Substitutions in a nanobody directed at a bacterial carrier domain-containing protein

Target, a bacterial carrier domain-containing protein: MTPDDFTRVIGEALTAVAPEIDPKSIEPGVSFRDQFDLDSMDFLNFVIALHKKLGIDIPEADYPRLYTLDNAVAYLASKAGAPRTADT

Starting nanobody (VHH): EVQLVESGGGLVQAGGSLRLSCAASGFSIRNLNFGWYRQAPGKQRVVVASIAGNGATDYPDSVKGRFTISRDNAKNTVYLQMNSLKPEDTAVYYCAKLGRKTGEPDHWGQGTQVTVSS

Predicted complex (target, then binder):
């Protein structure tokens, strides 16, 4: 998946949580919670939506890496592109 | 450090117009919801306009067609254009940030007085 693919999926996950969000309005360096007035349950549901869409397991320790669009794209790309051993 | 500061109030003749400003500081208004409220002496504070982050607006019948809420995200400011003012519009006008889920004010400005003389 490309960075644009991750951006699209992140936007879809946000609108699943808050249908009024326009993904084109996302400020990439501002936390989703601050820019869209999300509470902790909204953020948890956002992570759940990302897991469902991408099949990526996101441990709670990693949640801070999902606070902004820029960081979330980088994080999800790292999880999706993780190296595999040659014998697997 | 989060502040909402209203300005533009004053004395105006019935039938006149005023434009109120609500300057926000310490946060970005983009994608957030705001409302204008007013409180006449001895009365409850009531909503007269609301604007969502996507620009959708709503008004009670008492001001619909006369009042217009707008926003300028680049100036970090919310406006209330008040036309065809009536003496019953006399009140202190407040700007408020509205909670996304509740639709209720969670932060207020200090207010600006509007007085409409007949």
């Amino acid at each position: 998946m490309t960075p644009d693919d991750f951006t699209r999926v992140i936007g879809e996950a946000l609108t699943a949580v808050a249908p009024e969000i326009d993904p084109k309005s996302i400020e990439p360096g501002v936390s989703f919670r601050d820019q869209f007035d999300l509470d902790s349950m909204d953020f948890l549901n956002f992570v759940i939506a990302l897991h469902k869409k991408l099949g990526i397991d996101i441990p709670e320790a990693d949640y801070p890496r999902l606070y902004t669009l820029d960081n979330a794209v980088a994080y999800l790309a790292s999880k999706a592109g993780a190296p595999r051993t040659a014998d697997t | 450090e989060v502040q909402l500061v209203e300005s533009g109030g004053g004395l105006v003749q019935a039938g006149g117009s005023l434009r109120l400003s609500c300057a926000a500081s310490g946060f970005s208004i983009r994608n957030l919801n705001f409302g204008w409220y007013r409180q006449a002496p001895g009365k409850q504070r009531v909503v007269v306009a609301s604007i969502a982050g996507n620009g959708a607006t709503d008004y009670p019948d008492s001001v619909k067609g006369r009042f217009t809420i707008s926003r300028d995200n680049a100036k970090n400011t919310v406006y209330l254009q008040m036309n065809s003012l009536k003496p019953e519009d006399t009140a202190v006008y407040y700007c408020a940030k509205l909670g996304r889920k509740t639709g209720e004010p969670d932060h207020w400005g200090q207010g600006t007085q509007v007085t409409v003389s007949s």

The site spans helices and loops of the target, where acidic E20, E27, D34, D37, D39 and D42 lie alongside polar S25 and Q35 and nonpolar V17, A18, V30, F36 and L38. The binder meets it with its CDR1 and CDR3 loops. Numbering is sequential along each chain and follows no antibody scheme.

All structures and binding effects described here are computed, not measured. Each round makes one substitution in the baseline, the best design up to that point.

1. L32Q puts a polar amide in place of a CDR1 leucine that grazes target D34, Q35 and D37. With this substitution, the predicted association seems to deteriorate. The variant cannot be placed reliably on the target, but the result suggests that nonpolar character is useful here.

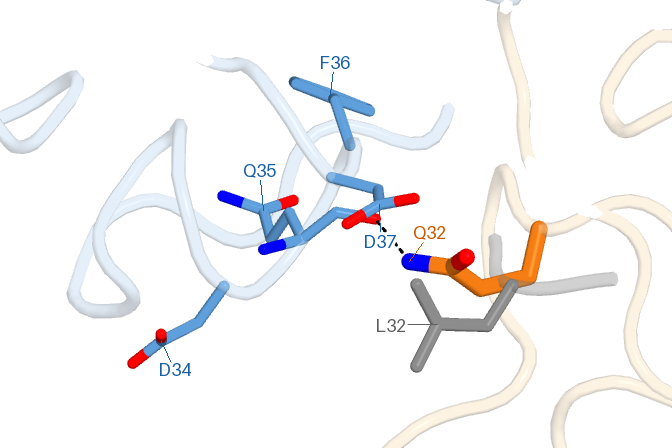
L32Q is shown with the old side chain in gray, the new one in orange, and target D34, Q35, F36 and D37 in blue. Here and below, any dashes link polar atoms that lie close in one sampled model; some don't hold up in repeat predictions, and the text doesn't count them.

2. K97S shortens a CDR3 lysine that forms a salt bridge with target D37. Relative to the baseline, it sharply lowers predicted affinity. No dependable binding geometry emerges, and the likely cause is that serine has neither the charge nor the reach to pair with the aspartate.

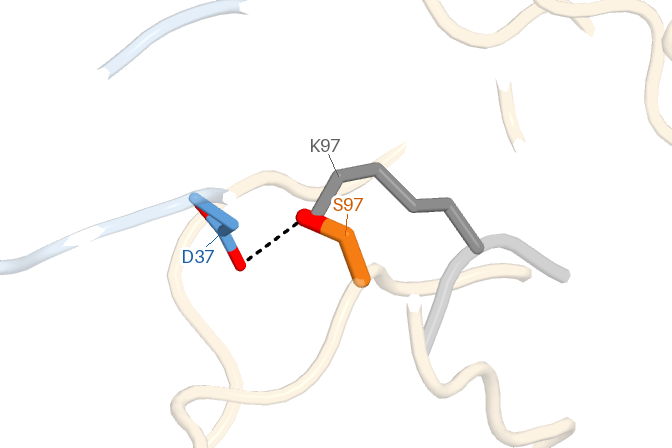
K97S is shown beside target D37.

3. R100I replaces a CDR3 arginine that forms salt bridges with target E20 and D42 and hydrogen bonds to the backbone of F36 and D37. The arginine also rests against D37 and bonds to it through its own backbone. According to the prediction, the binder becomes far worse at holding the target. Its placement is uncertain, but a branched hydrocarbon presumably cannot satisfy the carboxylates and backbone groups that the guanidinium engages.

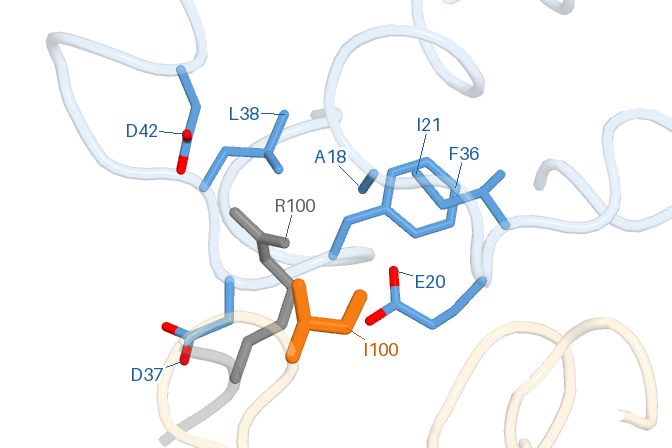
R100I is shown among target E20, F36, D37, D42 and their neighbours.

4. N31V changes a CDR1 asparagine that hydrogen bonds to target S25 and lies against F36. With valine, the modelled association appears to weaken. The new contacts are unresolved, although valine's side chain cannot hydrogen bond, which may account for the loss.

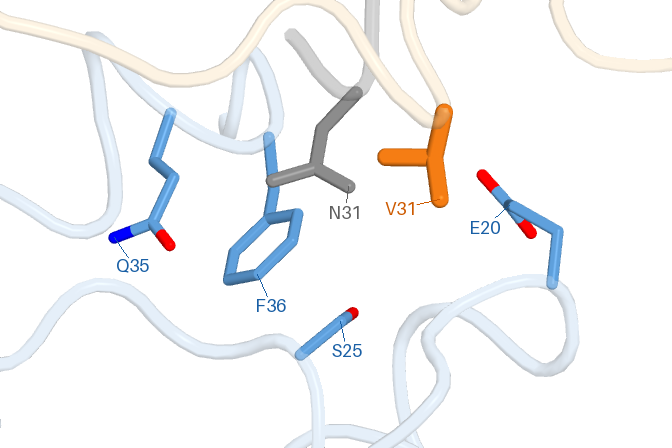
N31V is shown with target E20, S25, Q35 and F36.

5. R100Y puts an aromatic ring in place of the arginine that bridges target E20 and D42. Computed affinity falls far below the baseline, which is still the starting design. The model settles on no trustworthy arrangement. Bulk and a hydroxyl group seem to be poor substitutes for positive charge between these acids.

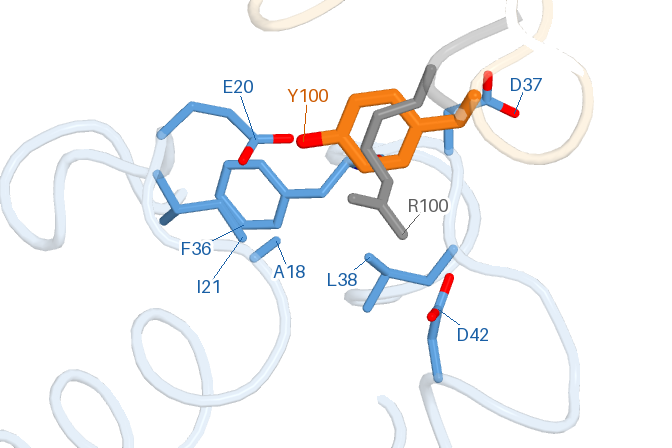
R100Y is laid onto the earlier design's pose, with target residues including E20, F36, D37 and D42.

6. G99R adds a long, basic side chain at a CDR3 glycine that only brushes target D37. The prediction makes this binder better at holding the target, and it becomes the baseline. R99 also makes only marginal contact with D37, while binder R100 gains packing against target E20. Longer-range attraction to the acidic site, or a less flexible loop, could explain the gain.

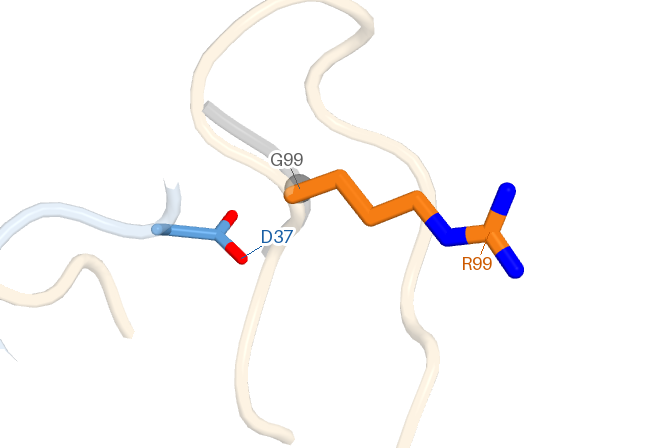
G99R is shown beside target D37.

7. L32Q is made on the new baseline, where the leucine sits against target F36 and D37. With glutamine, the predicted association seems to deteriorate severely. The variant has no reliable placement, so a loss of nonpolar packing is only a plausible explanation.

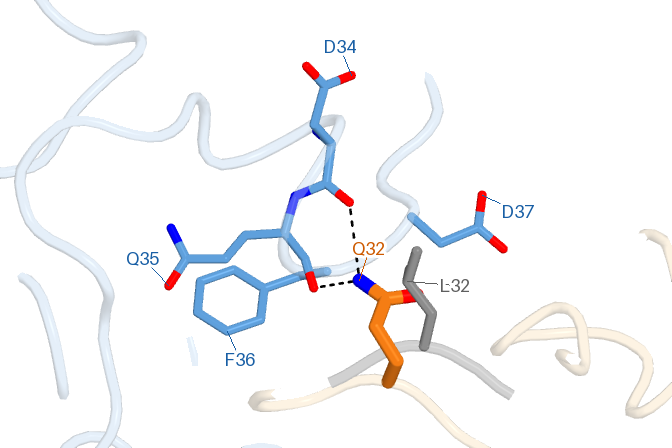
L32Q is shown with target D34, Q35, F36 and D37.

8. A56S adds a hydroxyl to a CDR2 alanine that has no persistent contact with the target. It keeps predicted affinity at about baseline and is not carried forward. Serine finds no lasting partner either, which probably explains the indifference.

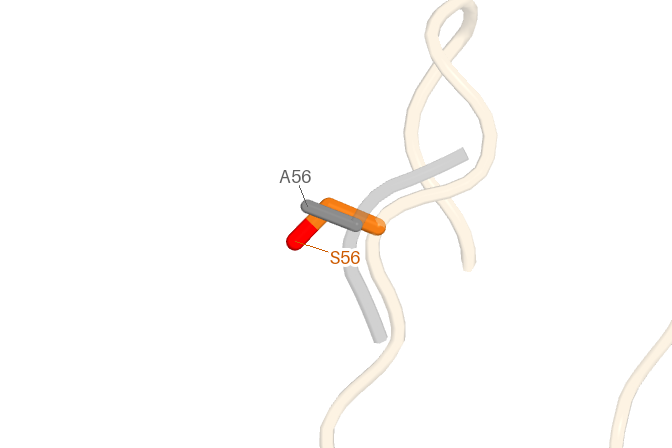
A56S is shown with no target residue near enough to draw.

9. I29F enlarges a CDR1 isoleucine that makes no stable target contact. According to the prediction, the binder holds the target better, and F29 joins R99 in the baseline. The phenylalanine does not engage the target itself, but binder S28 now lies against target Q35, while binder R30 loses a salt bridge with target E27. The ring may act indirectly by adjusting the shape of CDR1.

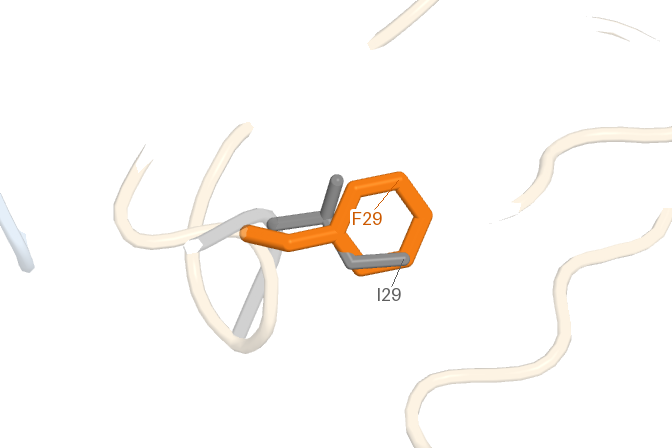
I29F is shown with no target residue in drawing range.

10. N31V is repeated on this baseline, where the asparagine still bonds to target S25 and contacts F36. With the substitution, the computed association appears much weaker, and no credible pose is found. Both valine results suggest that this position needs a polar group as well as packing.

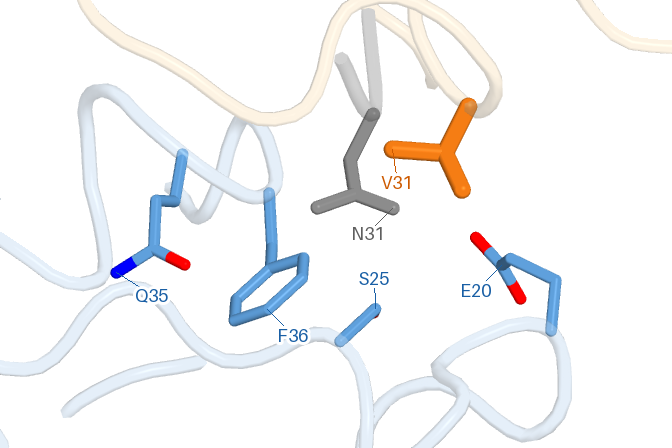
N31V is shown near target E20, S25, Q35 and F36.

11. L32Q is tested with F29 present and the leucine resting on target D37. It lowers predicted affinity far below the baseline. Q32 hydrogen bonds to the backbone of target D34 and Q35, and binder N54 gains packing and backbone hydrogen bonds with target E20. However, binder K97 loses its salt bridge with target D37. That loss may outweigh both the new bonds and the relief of a like-charge approach between binder D106 and the same aspartate.

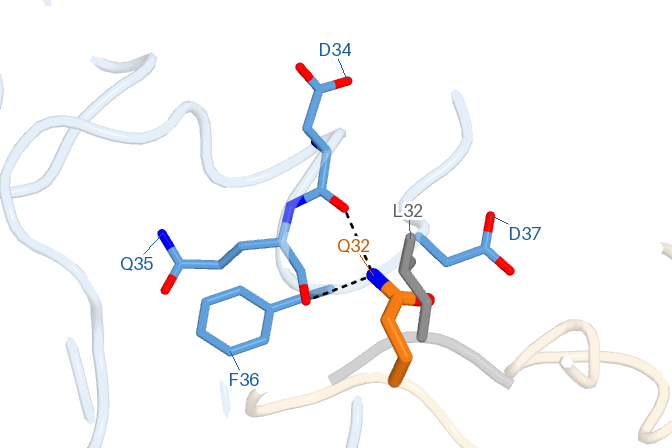
L32Q is shown alongside target D34, Q35, F36 and D37.

12. A52R introduces a positive charge at a CDR2 alanine with no sustained target contact. The binder is predicted to hold the target better, and R52 is carried forward with F29 and R99. The arginine has no steady partner, so contacts do not explain the gain. General attraction to the acidic surface is one possibility.

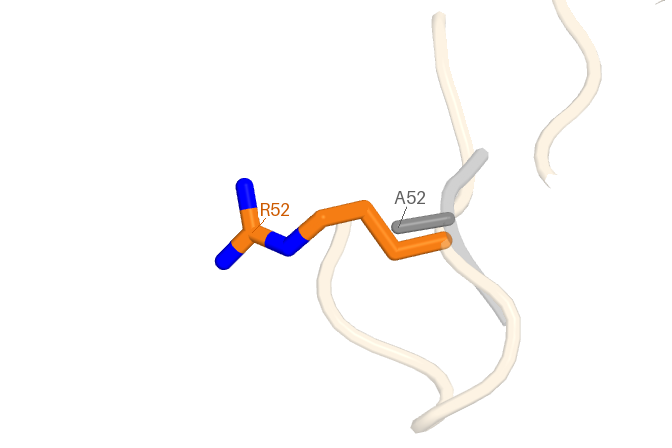
A52R is shown with no target residue close enough to include.

13. R99G restores the original glycine where arginine skims target D37. With this reversal, the modelled association seems to decline. Glycine keeps the glancing contact, and binder R100 even gains a hydrogen bond to the backbone of target D37. The result agrees with round 6 and suggests that R99 contributes something beyond direct contact.

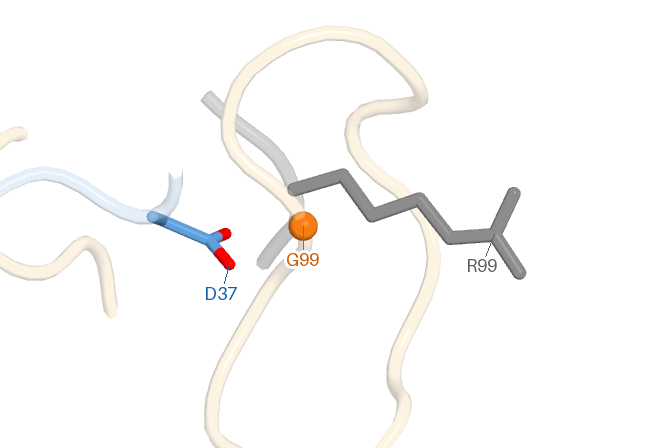
R99G is shown beside target D37.

14. S28Q lengthens a CDR1 serine that fits against target D34 and Q35. Compared with the baseline, it lowers predicted affinity. Q28 contacts target V30 and D34 but no longer Q35, so the smaller residue may suit this helical surface better.

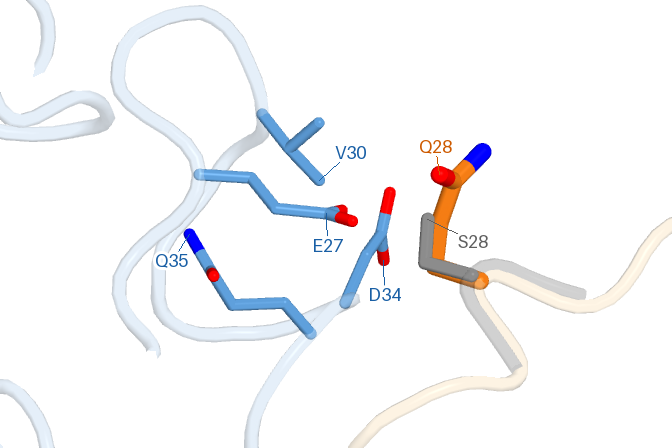
S28Q is shown with target E27, V30, D34 and Q35.

15. K101L replaces a CDR3 lysine that forms salt bridges with target D39 and D42 and lies along D42. According to the prediction, the binder is far worse at holding the target. Leucine scarcely reaches either aspartate, and binder R100 loses its packing on target E20 and its bond to the F36 backbone. Removing the charge probably costs the ion pairs and also unsettles the neighbouring arginine.

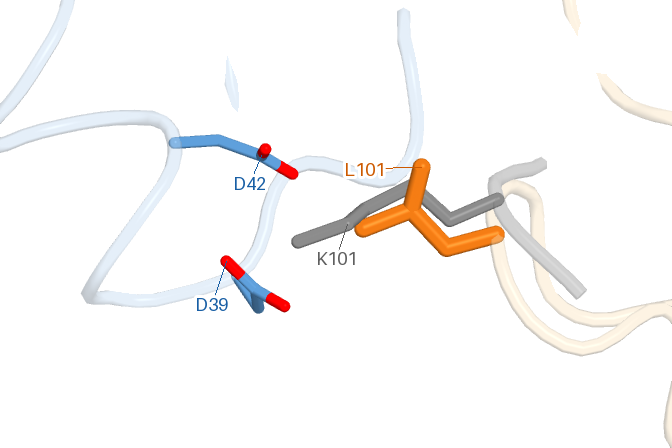
K101L is shown with target D39 and D42.

16. R100N substitutes a short amide for the arginine, which now contacts target A18 as well as E20, F36, D37 and D42. With asparagine, the predicted association seems to deteriorate. N100 keeps the hydrogen bonds with target F36 and D37 and the packing on D37, but loses the salt bridges and the packing on A18 and E20. The retained bonds may explain a milder decline than with isoleucine or tyrosine, although the baselines differ.

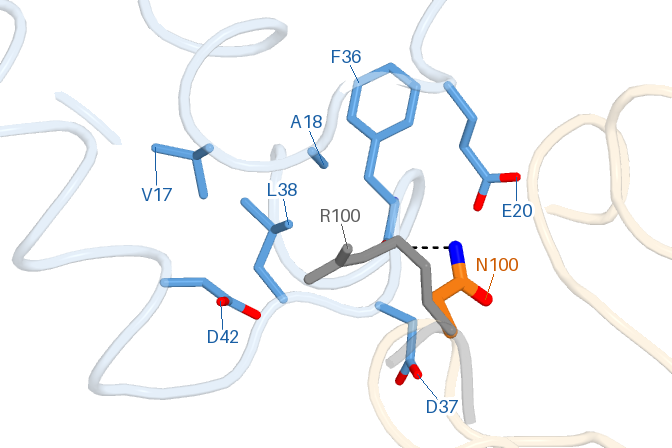
R100N is shown among target residues including A18, E20, F36, D37 and D42.

17. R99S places a small, neutral side chain where arginine lightly touches target D37. It lowers computed affinity relative to the baseline. Serine stays in faint contact with D37, binder R100 gains a bond to that residue's backbone, and binder K101 gains packing on target D39. Since serine and glycine both fall short, arginine's advantage more likely comes from its charge or length than from simply replacing a flexible glycine.

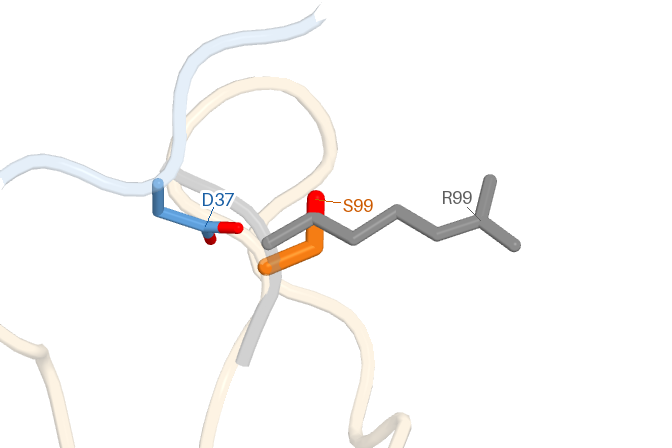
R99S is shown beside target D37.

The best design is the baseline established in round 12, carrying I29F, A52R and G99R. It is predicted to bind far better than the starting nanobody, and its interface is modelled with confidence.

Final sequence: EVQLVESGGGLVQAGGSLRLSCAASGFSFRNLNFGWYRQAPGKQRVVVASIRGNGATDYPDSVKGRFTISRDNAKNTVYLQMNSLKPEDTAVYYCAKLRRKTGEPDHWGQGTQVTVSS

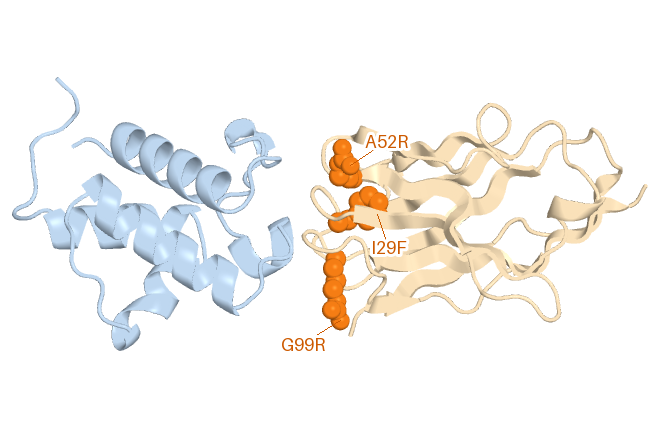
The whole final complex is shown with the target in pale blue, the binder in pale orange, and the side chains that differ from the start as orange spheres.

The predictions favour a binder that meets this acidic site with a basic CDR3. Binder K97 pairs with target D37, R100 with target E20 and D42, and K101 with target D39 and D42. In CDR1 they favour a small serine at 28 against target D34 and Q35, a hydrogen-bonding asparagine at 31 against target S25 and F36, and a nonpolar leucine at 32 against target D37. Around this core, they prefer arginine at binder positions 52 and 99 and phenylalanine at 29, although these make little or no direct contact. They argue against neutralising the basic CDR3 residues, placing valine at 31, or placing glutamine at 28 or 32, even where such a substitution brings new contacts.